User: What is the target, and where does the antibody sit on it?

Advisor: It is a helix-turn-helix transcriptional regulator from Streptococcus suis, possibly just one domain of it. The antibody Fv sits on a largely helical surface that mixes acidic and hydrophobic side chains. All structures and outcomes here are computed, and none has been tested experimentally.

User: The target sequence is: MKYQNNIQKIRKQHKLTQQELADEVGITSRTLQRYESGESEIKLSKATILADYFDVPVSEIVNYNVPEDSVIITKDTYDLLVDGFNKYEAIKSSIRNLLDL
The starting Fv is: VH: EVQLQESGPSLVKPSQTLSLTCSVTGDSITRDSQSWIRKFPGNKLEYMGYINKDGISLYHPSLKSRISITRDTSKNQHYLQLSSVTTEDTATYYCANIQRGYWGEGTLVTVSA VL: DIVLTQSPATLSVTPGDSVSLSCRASQSVDELLHWYQQKSHESPRLLIKYVEVRNSGIPSRFSGSGSGTDFTLSINSVETEDFGMYFCQQRFERPETFGGGTKLEIK

A model of the two together, with the target as the first chain:
Amino acid sequence: MKYQNNIQKIRKQHKLTQQELADEVGITSRTLQRYESGESEIKLSKATILADYFDVPVSEIVNYNVPEDSVIITKDTYDLLVDGFNKYEAIKSSIRNLLDL
Amino acid sequence: EVQLQESGPSLVKPSQTLSLTCSVTGDSITRDSQSWIRKFPGNKLEYMGYINKDGISLYHPSLKSRISITRDTSKNQHYLQLSSVTTEDTATYYCANIQRGYWGEGTLVTVSA
Amino acid sequence: DIVLTQSPATLSVTPGDSVSLSCRASQSVDELLHWYQQKSHESPRLLIKYVEVRNSGIPSRFSGSGSGTDFTLSINSVETEDFGMYFCQQRFERPETFGGGTKLEIK
Repeated sequence: MKYQNNIQKIRKQHKLTQQELADEVGITSRTLQRYESGESEIKLSKATILADYFDVPVSEIVNYNVPEDSVIITKDTYDLLVDGFNKYEAIKSSIRNLLDL
Repeated sequence: EVQLQESGPSLVKPSQTLSLTCSVTGDSITRDSQSWIRKFPGNKLEYMGYINKDGISLYHPSLKSRISITRDTSKNQHYLQLSSVTTEDTATYYCANIQRGYWGEGTLVTVSA
Repeated sequence: DIVLTQSPATLSVTPGDSVSLSCRASQSVDELLHWYQQKSHESPRLLIKYVEVRNSGIPSRFSGSGSGTDFTLSINSVETEDFGMYFCQQRFERPETFGGGTKLEIK
């Protein structure tokens, strides 16, 4: 049985060898090879470390399929979007008040 | 070799805006998040905020009303602006790539009348 | 915010001693706990990342351990260049926070 993930893809995007990445996150290169080939299932704790290292959501590490009408975003991104929307609504209200609408 | 260097004025008057530049060589600022950290007298470190690889900035909640972190990718620089400073903002300011462990030398900014 | 409590605040030792520095988190930070050294007039230097992984170029006398909320930085046979401040940092939750530091000084 092979476990699918995006570890090799992301590692290559960052131009790292298997040994370099393994050293950075504290696993052996053999373990990393097994994760990338799907021979071994990556533990959530190690997937979390990889996600932090590459600054991506864990879902990108573990190849989680997102429904076509949905996205996965961080809480920080969500809070930023909500803040931006609230500022937009405030500007809209100010324009209406200026125009007496 | 990756190097980060802070630059800007070392003395700022209360109520003014503190503006600092981080110049990065040896790596692109778009590869990782770029952070600002300050160290107060008494050795307390405060994480101020960052600009991520996509150019989205996120800030410590206590600073959110007066902080701005921006960048210019063509110059490989990012910038800190902190408005309405008081003497309590006197600190050594560092730019950093904390995920890779690269820190600038730090620059002391004193806020004094 | 996640509070990181470091103890002791000051640790006085003789070169050659082995020491342990404590960092306790107010909630679990998984394995996203890191250690920095800062000597006088220098910027912070990353020592240990992800609890136990030595950063490149860090001597083997430095090691990290712990889990959950309790973490330890160990220095086996302290050398004179090791004196200075030591900080832990969590990157589990925004805002990323630092501990208050432990000063390692010569007895």
What touches what?

Advisor: Numbering runs sequentially along each chain, without an antibody scheme. VL meets target E24, G26, K46, I49, D52, Y53 and D76, while VH reaches target Y53, F54, D55, D76 and L80.

User: Does VH I56N with VL E93D and R94Y improve predicted affinity?

Advisor: No, predicted affinity drops sharply, and the variant has no reliable placement on the target. In the starting design, VH I56 rests against target L80, VL R94 forms a salt bridge with target D76, and VL E93 has no lasting contact. Losing the hydrophobic contact or the charge pair could matter, but the effects cannot be separated.

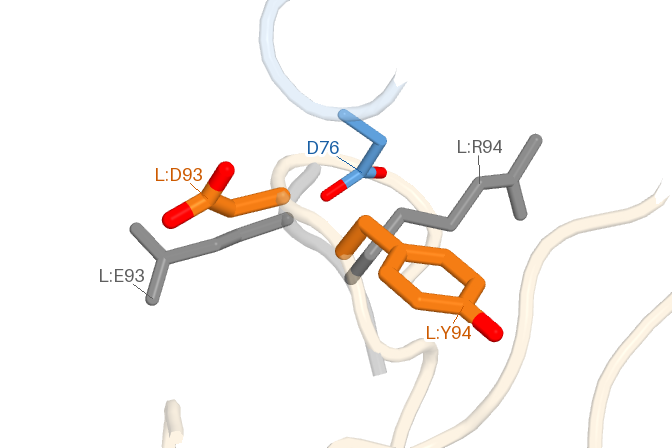
VL R94Y and E93D near target D76, with old side chains gray, new ones orange and target residues blue. Only one of the repeated predictions is pictured each time, with dashes for its possible hydrogen bonds; the discussion ignores those that don't recur across predictions.

User: Where does VH I98L land relative to the best design so far?

Advisor: On par, in the predictions. Neither isomer makes a stable target contact from this CDR-H3 position. VL L32 picks up target T48, but the starting design stays.

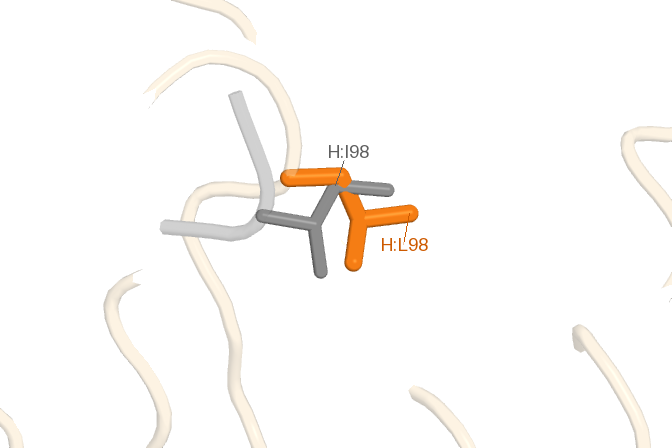
VH I98L, with no target residue close enough to draw.

User: Does VH S33D and R100L with VL L32D reduce predicted affinity?

Advisor: Yes, greatly, and no dependable complex emerges. Beforehand, VH S33 hydrogen-bonds to target D55, VH R100 lies against target Y53 and bonds to its backbone, and VL L32 covers target I49 and D52. Both new aspartates would face acidic residues, so repulsion is plausible, though no single replacement can be blamed.

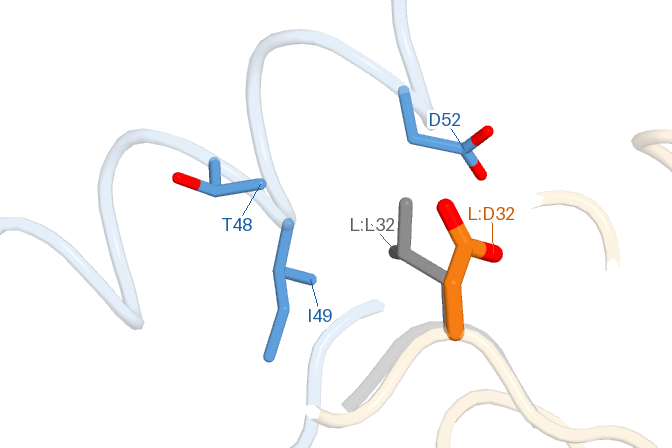
VL L32D laid onto the earlier pose, beside target T48, I49 and D52.

User: Is complex formation favoured or disfavoured by VH R31S and S33D with VL E31S?

Advisor: Strongly disfavoured, as modelled, leaving the pose uncertain. VH R31 has no persistent contact to lose, but VL E31 pairs with target K46 and touches I49. VH S33D again puts an acid beside target D55, making it a suspect, although it is never tested alone.

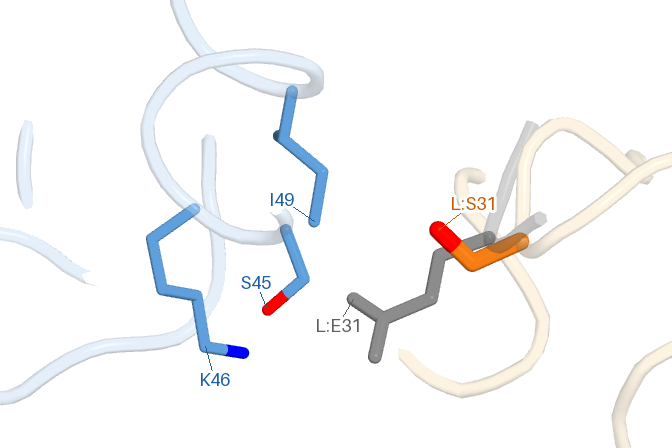
VL E31S laid onto the earlier pose, near target S45, K46 and I49.

User: True or false: with VH S57N and L58M plus VL L32I, predicted binding weakens.

Advisor: False; it is predicted to bind about as well. In CDR-H2, VH 57 stops grazing target L80 and VH 58 leaves target D76, while VL I32 keeps target I49 and D52 and adds T48. Those VH contacts may be minor, or the gain may offset them. The starting design stays.

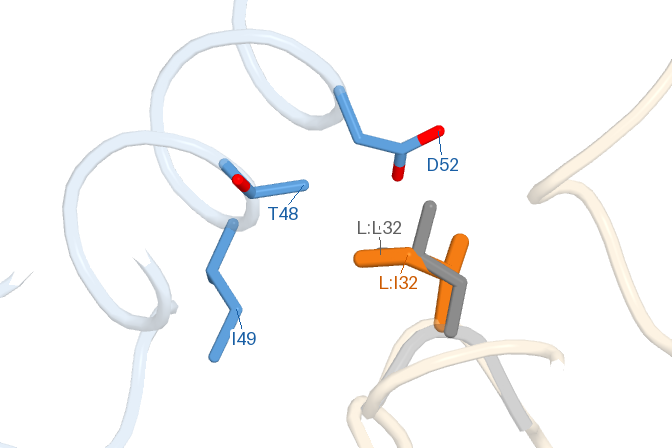
VL L32I beside target T48, I49 and D52.

User: What is the verdict on VH D32F: tighter, looser or the same?

Advisor: Much tighter, by prediction. The CDR-H1 aspartate has no regular partner, whereas phenylalanine settles against target H14 and Y53. An aromatic ring probably suits those rings better than a carboxylate, which prefers water.

VH R31 also gains hydrogen bonds to the backbone of target H14 and K15, and VH Y50 meets target D55. VH K53 loses its bond to the D55 backbone, and VL E31 its salt bridge with target K46. This becomes the best design so far.

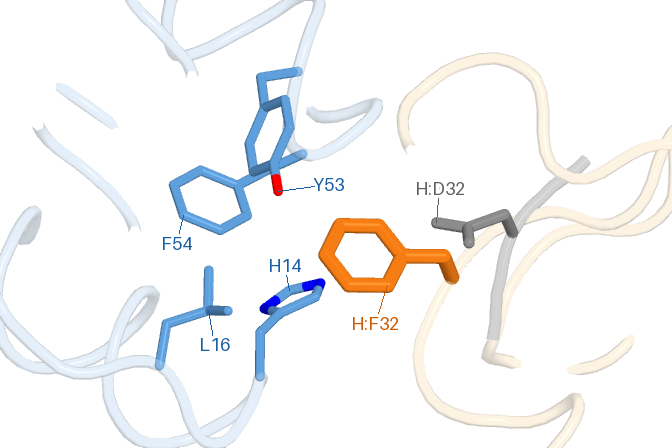
VH D32F among target H14, L16, Y53 and F54.

User: Does VH Q34W improve predicted affinity?

Advisor: No, predicted affinity is steady. Neither side chain engages the target. Contacts lapse from VH R31 to target K15, VH Y50 to target D55 and VH K53 to target H14, without evident cost. The replacement is not kept.

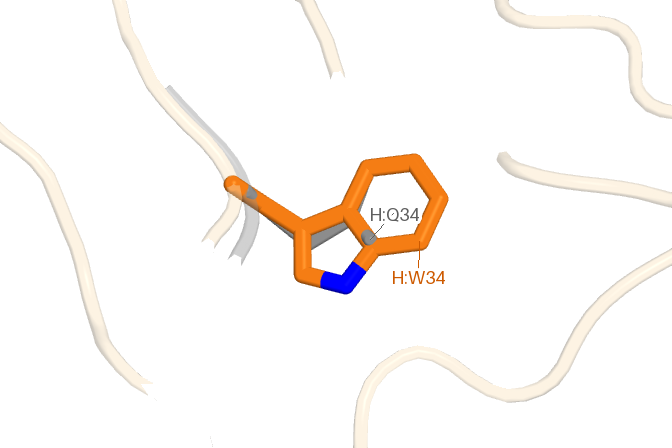
VH Q34W with the old binder laid onto the new pose and no target residue near enough to draw.

User: Where does VH F32I with VL Y50L land?

Advisor: Far below the best design so far, with no trustworthy predicted pose. VH loses the ring that meets target H14 and Y53. VL loses a CDR-L2 tyrosine that lies against target I49 and D52 and hydrogen-bonds to D52 and the Y53 backbone. Leucine's side chain cannot make such bonds, but either loss could be responsible.

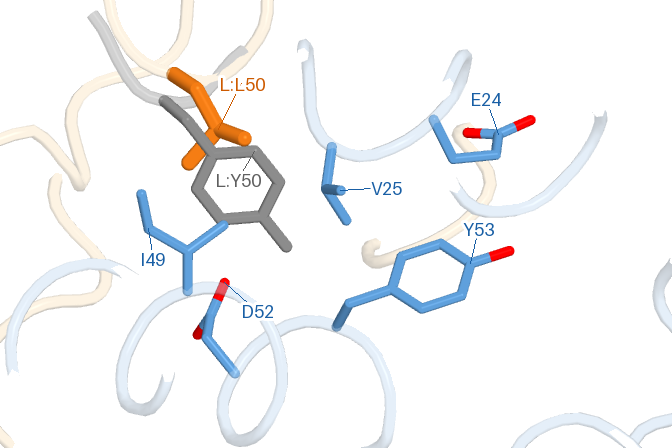
VL Y50L near target E24, V25, I49, D52 and Y53.

User: Does VL K49Y reduce predicted affinity?

Advisor: Yes, severely, and the Fv has no clear position on the target. This framework lysine lies along target E24 and forms a salt bridge with it. Since it is the only replacement, the position clearly matters in the predictions. Tyrosine probably fails through lost charge, added bulk or both.

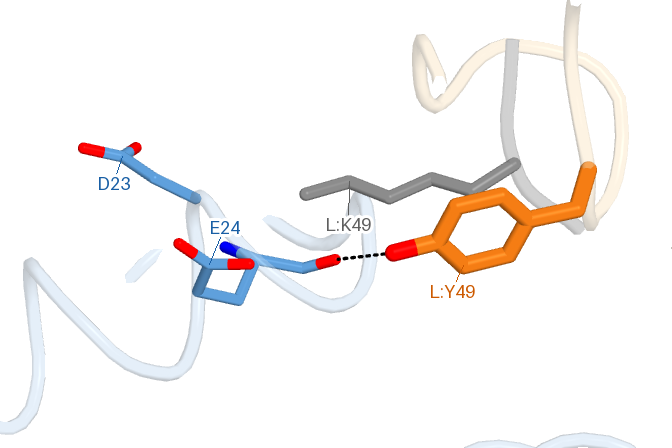
VL K49Y beside target D23 and E24.

User: Is complex formation favoured or disfavoured by VH I56V?

Advisor: Neither; modelled formation is essentially unaffected. VH I56 no longer holds target L80 in the best design so far, and valine finds no partner either. VH R31 loses its bond to the target K15 backbone. The replacement is set aside.

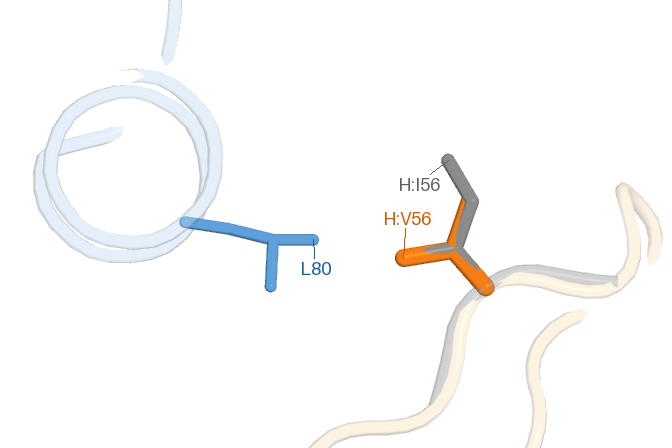
VH I56V near target L80, with the old binder laid onto the new pose.

User: True or false: with VH Q34W plus VL D30G and E93S, predicted binding weakens.

Advisor: False; it is predicted to bind better. None of these positions holds the target before or after. Elsewhere, VH S33 closes against target D55, VH Q99 bonds to the target D52 backbone, and VL E31 regains target K46.

Removing acids may help near an acidic surface, and glycine may let CDR-L1 adjust. VH Q34W makes little difference alone, so the VL replacements or the combination probably matter. All three are carried forward.

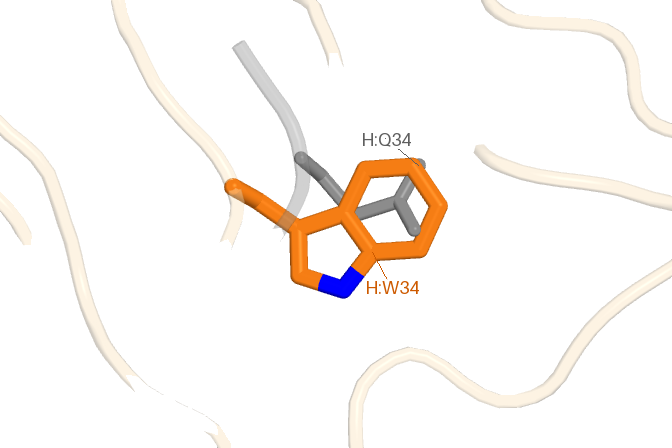
VH Q34W, with no target residue within drawing range.

User: What is the verdict on VL E31L?

Advisor: About the same predicted binding. Leucine keeps the contact with target I49 but gives up the salt bridge to K46. That charge pair may be worth little, or leucine's hydrophobic surface may compensate. VL E31 stays.

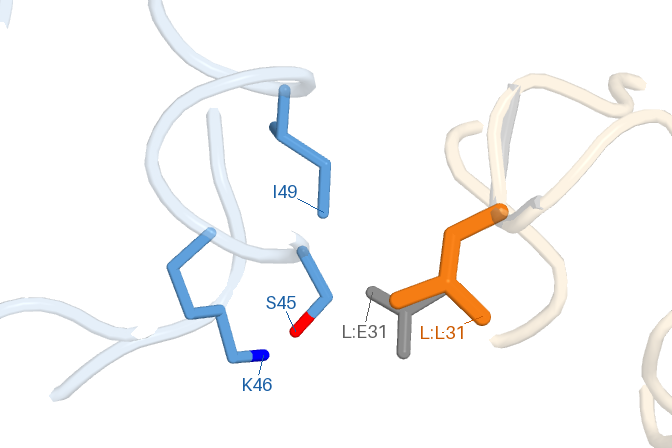
VL E31L near target S45, K46 and I49.

User: Does VL R91N improve predicted affinity?

Advisor: No, predicted affinity drops. The CDR-L3 arginine lies against target D52 in a salt bridge, while the shorter, neutral asparagine offers only hydrogen bonding. VH F32 also loses target H14 and Y53, and VH S33 eases away from D55. New bonds from VH K53 to the target F54 and D55 backbone, and from VH R100 to target Y53, do not compensate. The arginine may therefore help position the whole Fv, and it stays.

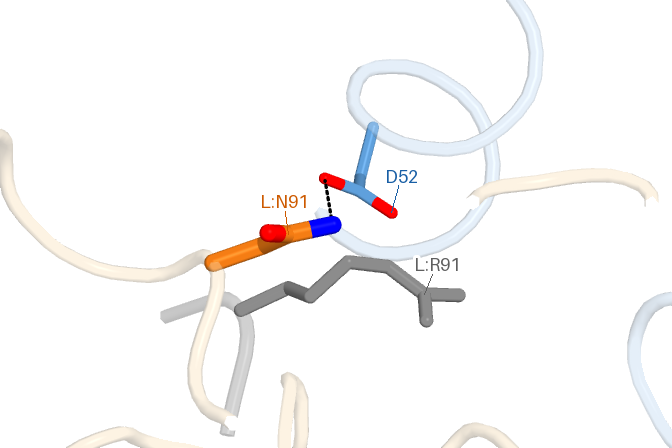
VL R91N beside target D52.

User: Where does VH R31Y with VL V53A and R91Y land?

Advisor: Far below the best design so far, and the predicted pose is unreliable. Beforehand, VH R31 bonds to the target H14 backbone, VL V53 rests on target G26, and VL R91 pairs with target D52. Losing that charge pair again is a plausible cause, but the other replacements may contribute.

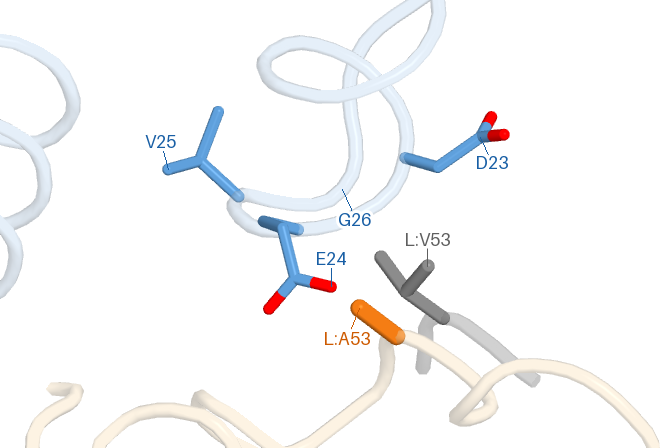
VL V53A near target D23, E24, V25 and G26.

User: Does VL Y50A with R91M reduce predicted affinity?

Advisor: Yes, heavily, with no convincing complex. Both original residues grip target D52, and the tyrosine also reaches target I49 and the Y53 backbone. Alanine and methionine would leave D52 without these polar partners, which probably explains the result, though their shares are unknown.

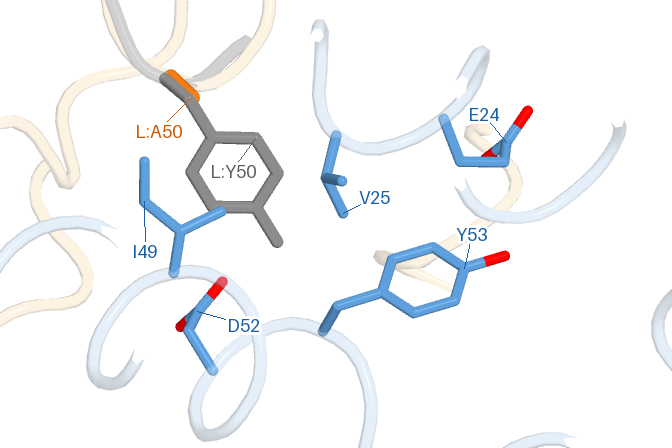
VL Y50A laid onto the earlier pose, near target E24, V25, I49, D52 and Y53.

User: Is complex formation favoured or disfavoured by VH K53V with VL E52N?

Advisor: Favoured, as modelled. VH K53 lies against target H14, which valine only brushes, and VL 52 has no stable contact either way. VL Y50 gains target V25. The contacts do not clearly explain the improvement, although removing another VL acid may help. Both replacements are kept.

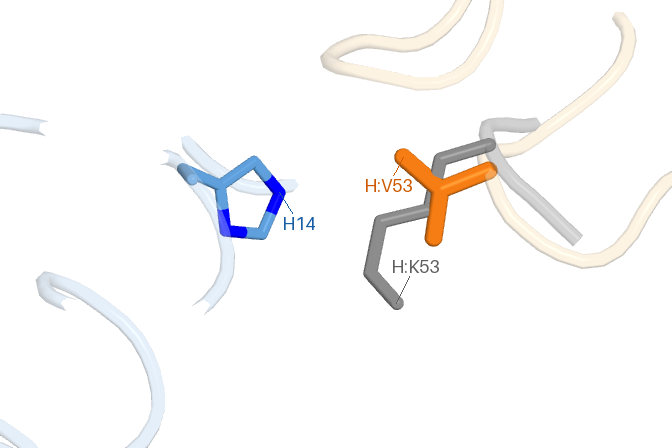
VH K53V beside target H14.

User: Which design is best overall?

Advisor: This last variant, which carries VH D32F, Q34W and K53V with VL D30G, E52N and E93S. It is predicted to bind far better than the start, with a confidently modelled interface.

Its sequence is: VH: EVQLQESGPSLVKPSQTLSLTCSVTGDSITRFSWSWIRKFPGNKLEYMGYINVDGISLYHPSLKSRISITRDTSKNQHYLQLSSVTTEDTATYYCANIQRGYWGEGTLVTVSA VL: DIVLTQSPATLSVTPGDSVSLSCRASQSVGELLHWYQQKSHESPRLLIKYVNVRNSGIPSRFSGSGSGTDFTLSINSVETEDFGMYFCQQRFSRPETFGGGTKLEIK

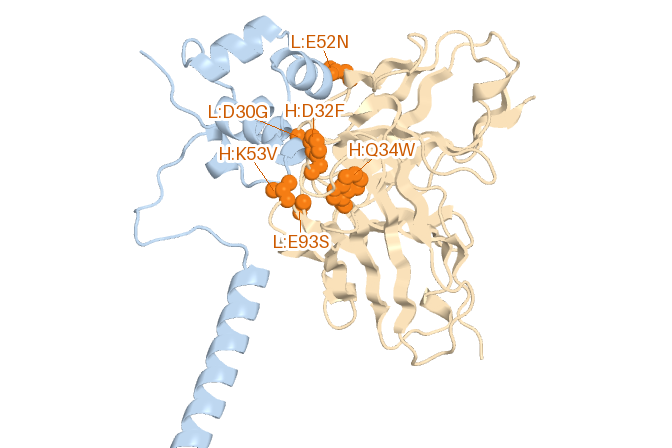
The final complex, with the target pale blue, the binder pale orange and side chains that differ from the start as orange spheres.

User: What does this target want from a binder?

Advisor: The predictions favour an aromatic ring at VH 32 against target H14, L16 and Y53, lysine at VL 49 for target E24, and arginine at VL 91 for target D52. Single replacements support each of these.

Less directly, they favour tyrosine at VL 50 across target V25, I49, D52 and Y53, a branched hydrophobic residue at VL 32 over I49, and serine at VH 33 beside D55. VH Q99 and R100 add contacts around target Y53, while VH K64 and VL R94 pair with target D76, though none is tested alone. VL 31 tolerates leucine, and VH 56 and 98 accept conservative swaps.

The predictions argue against removing the positive partners of target E24 and D52. With less certainty, they also discourage shrinking VL Y50 or placing acids opposite target D52 and D55.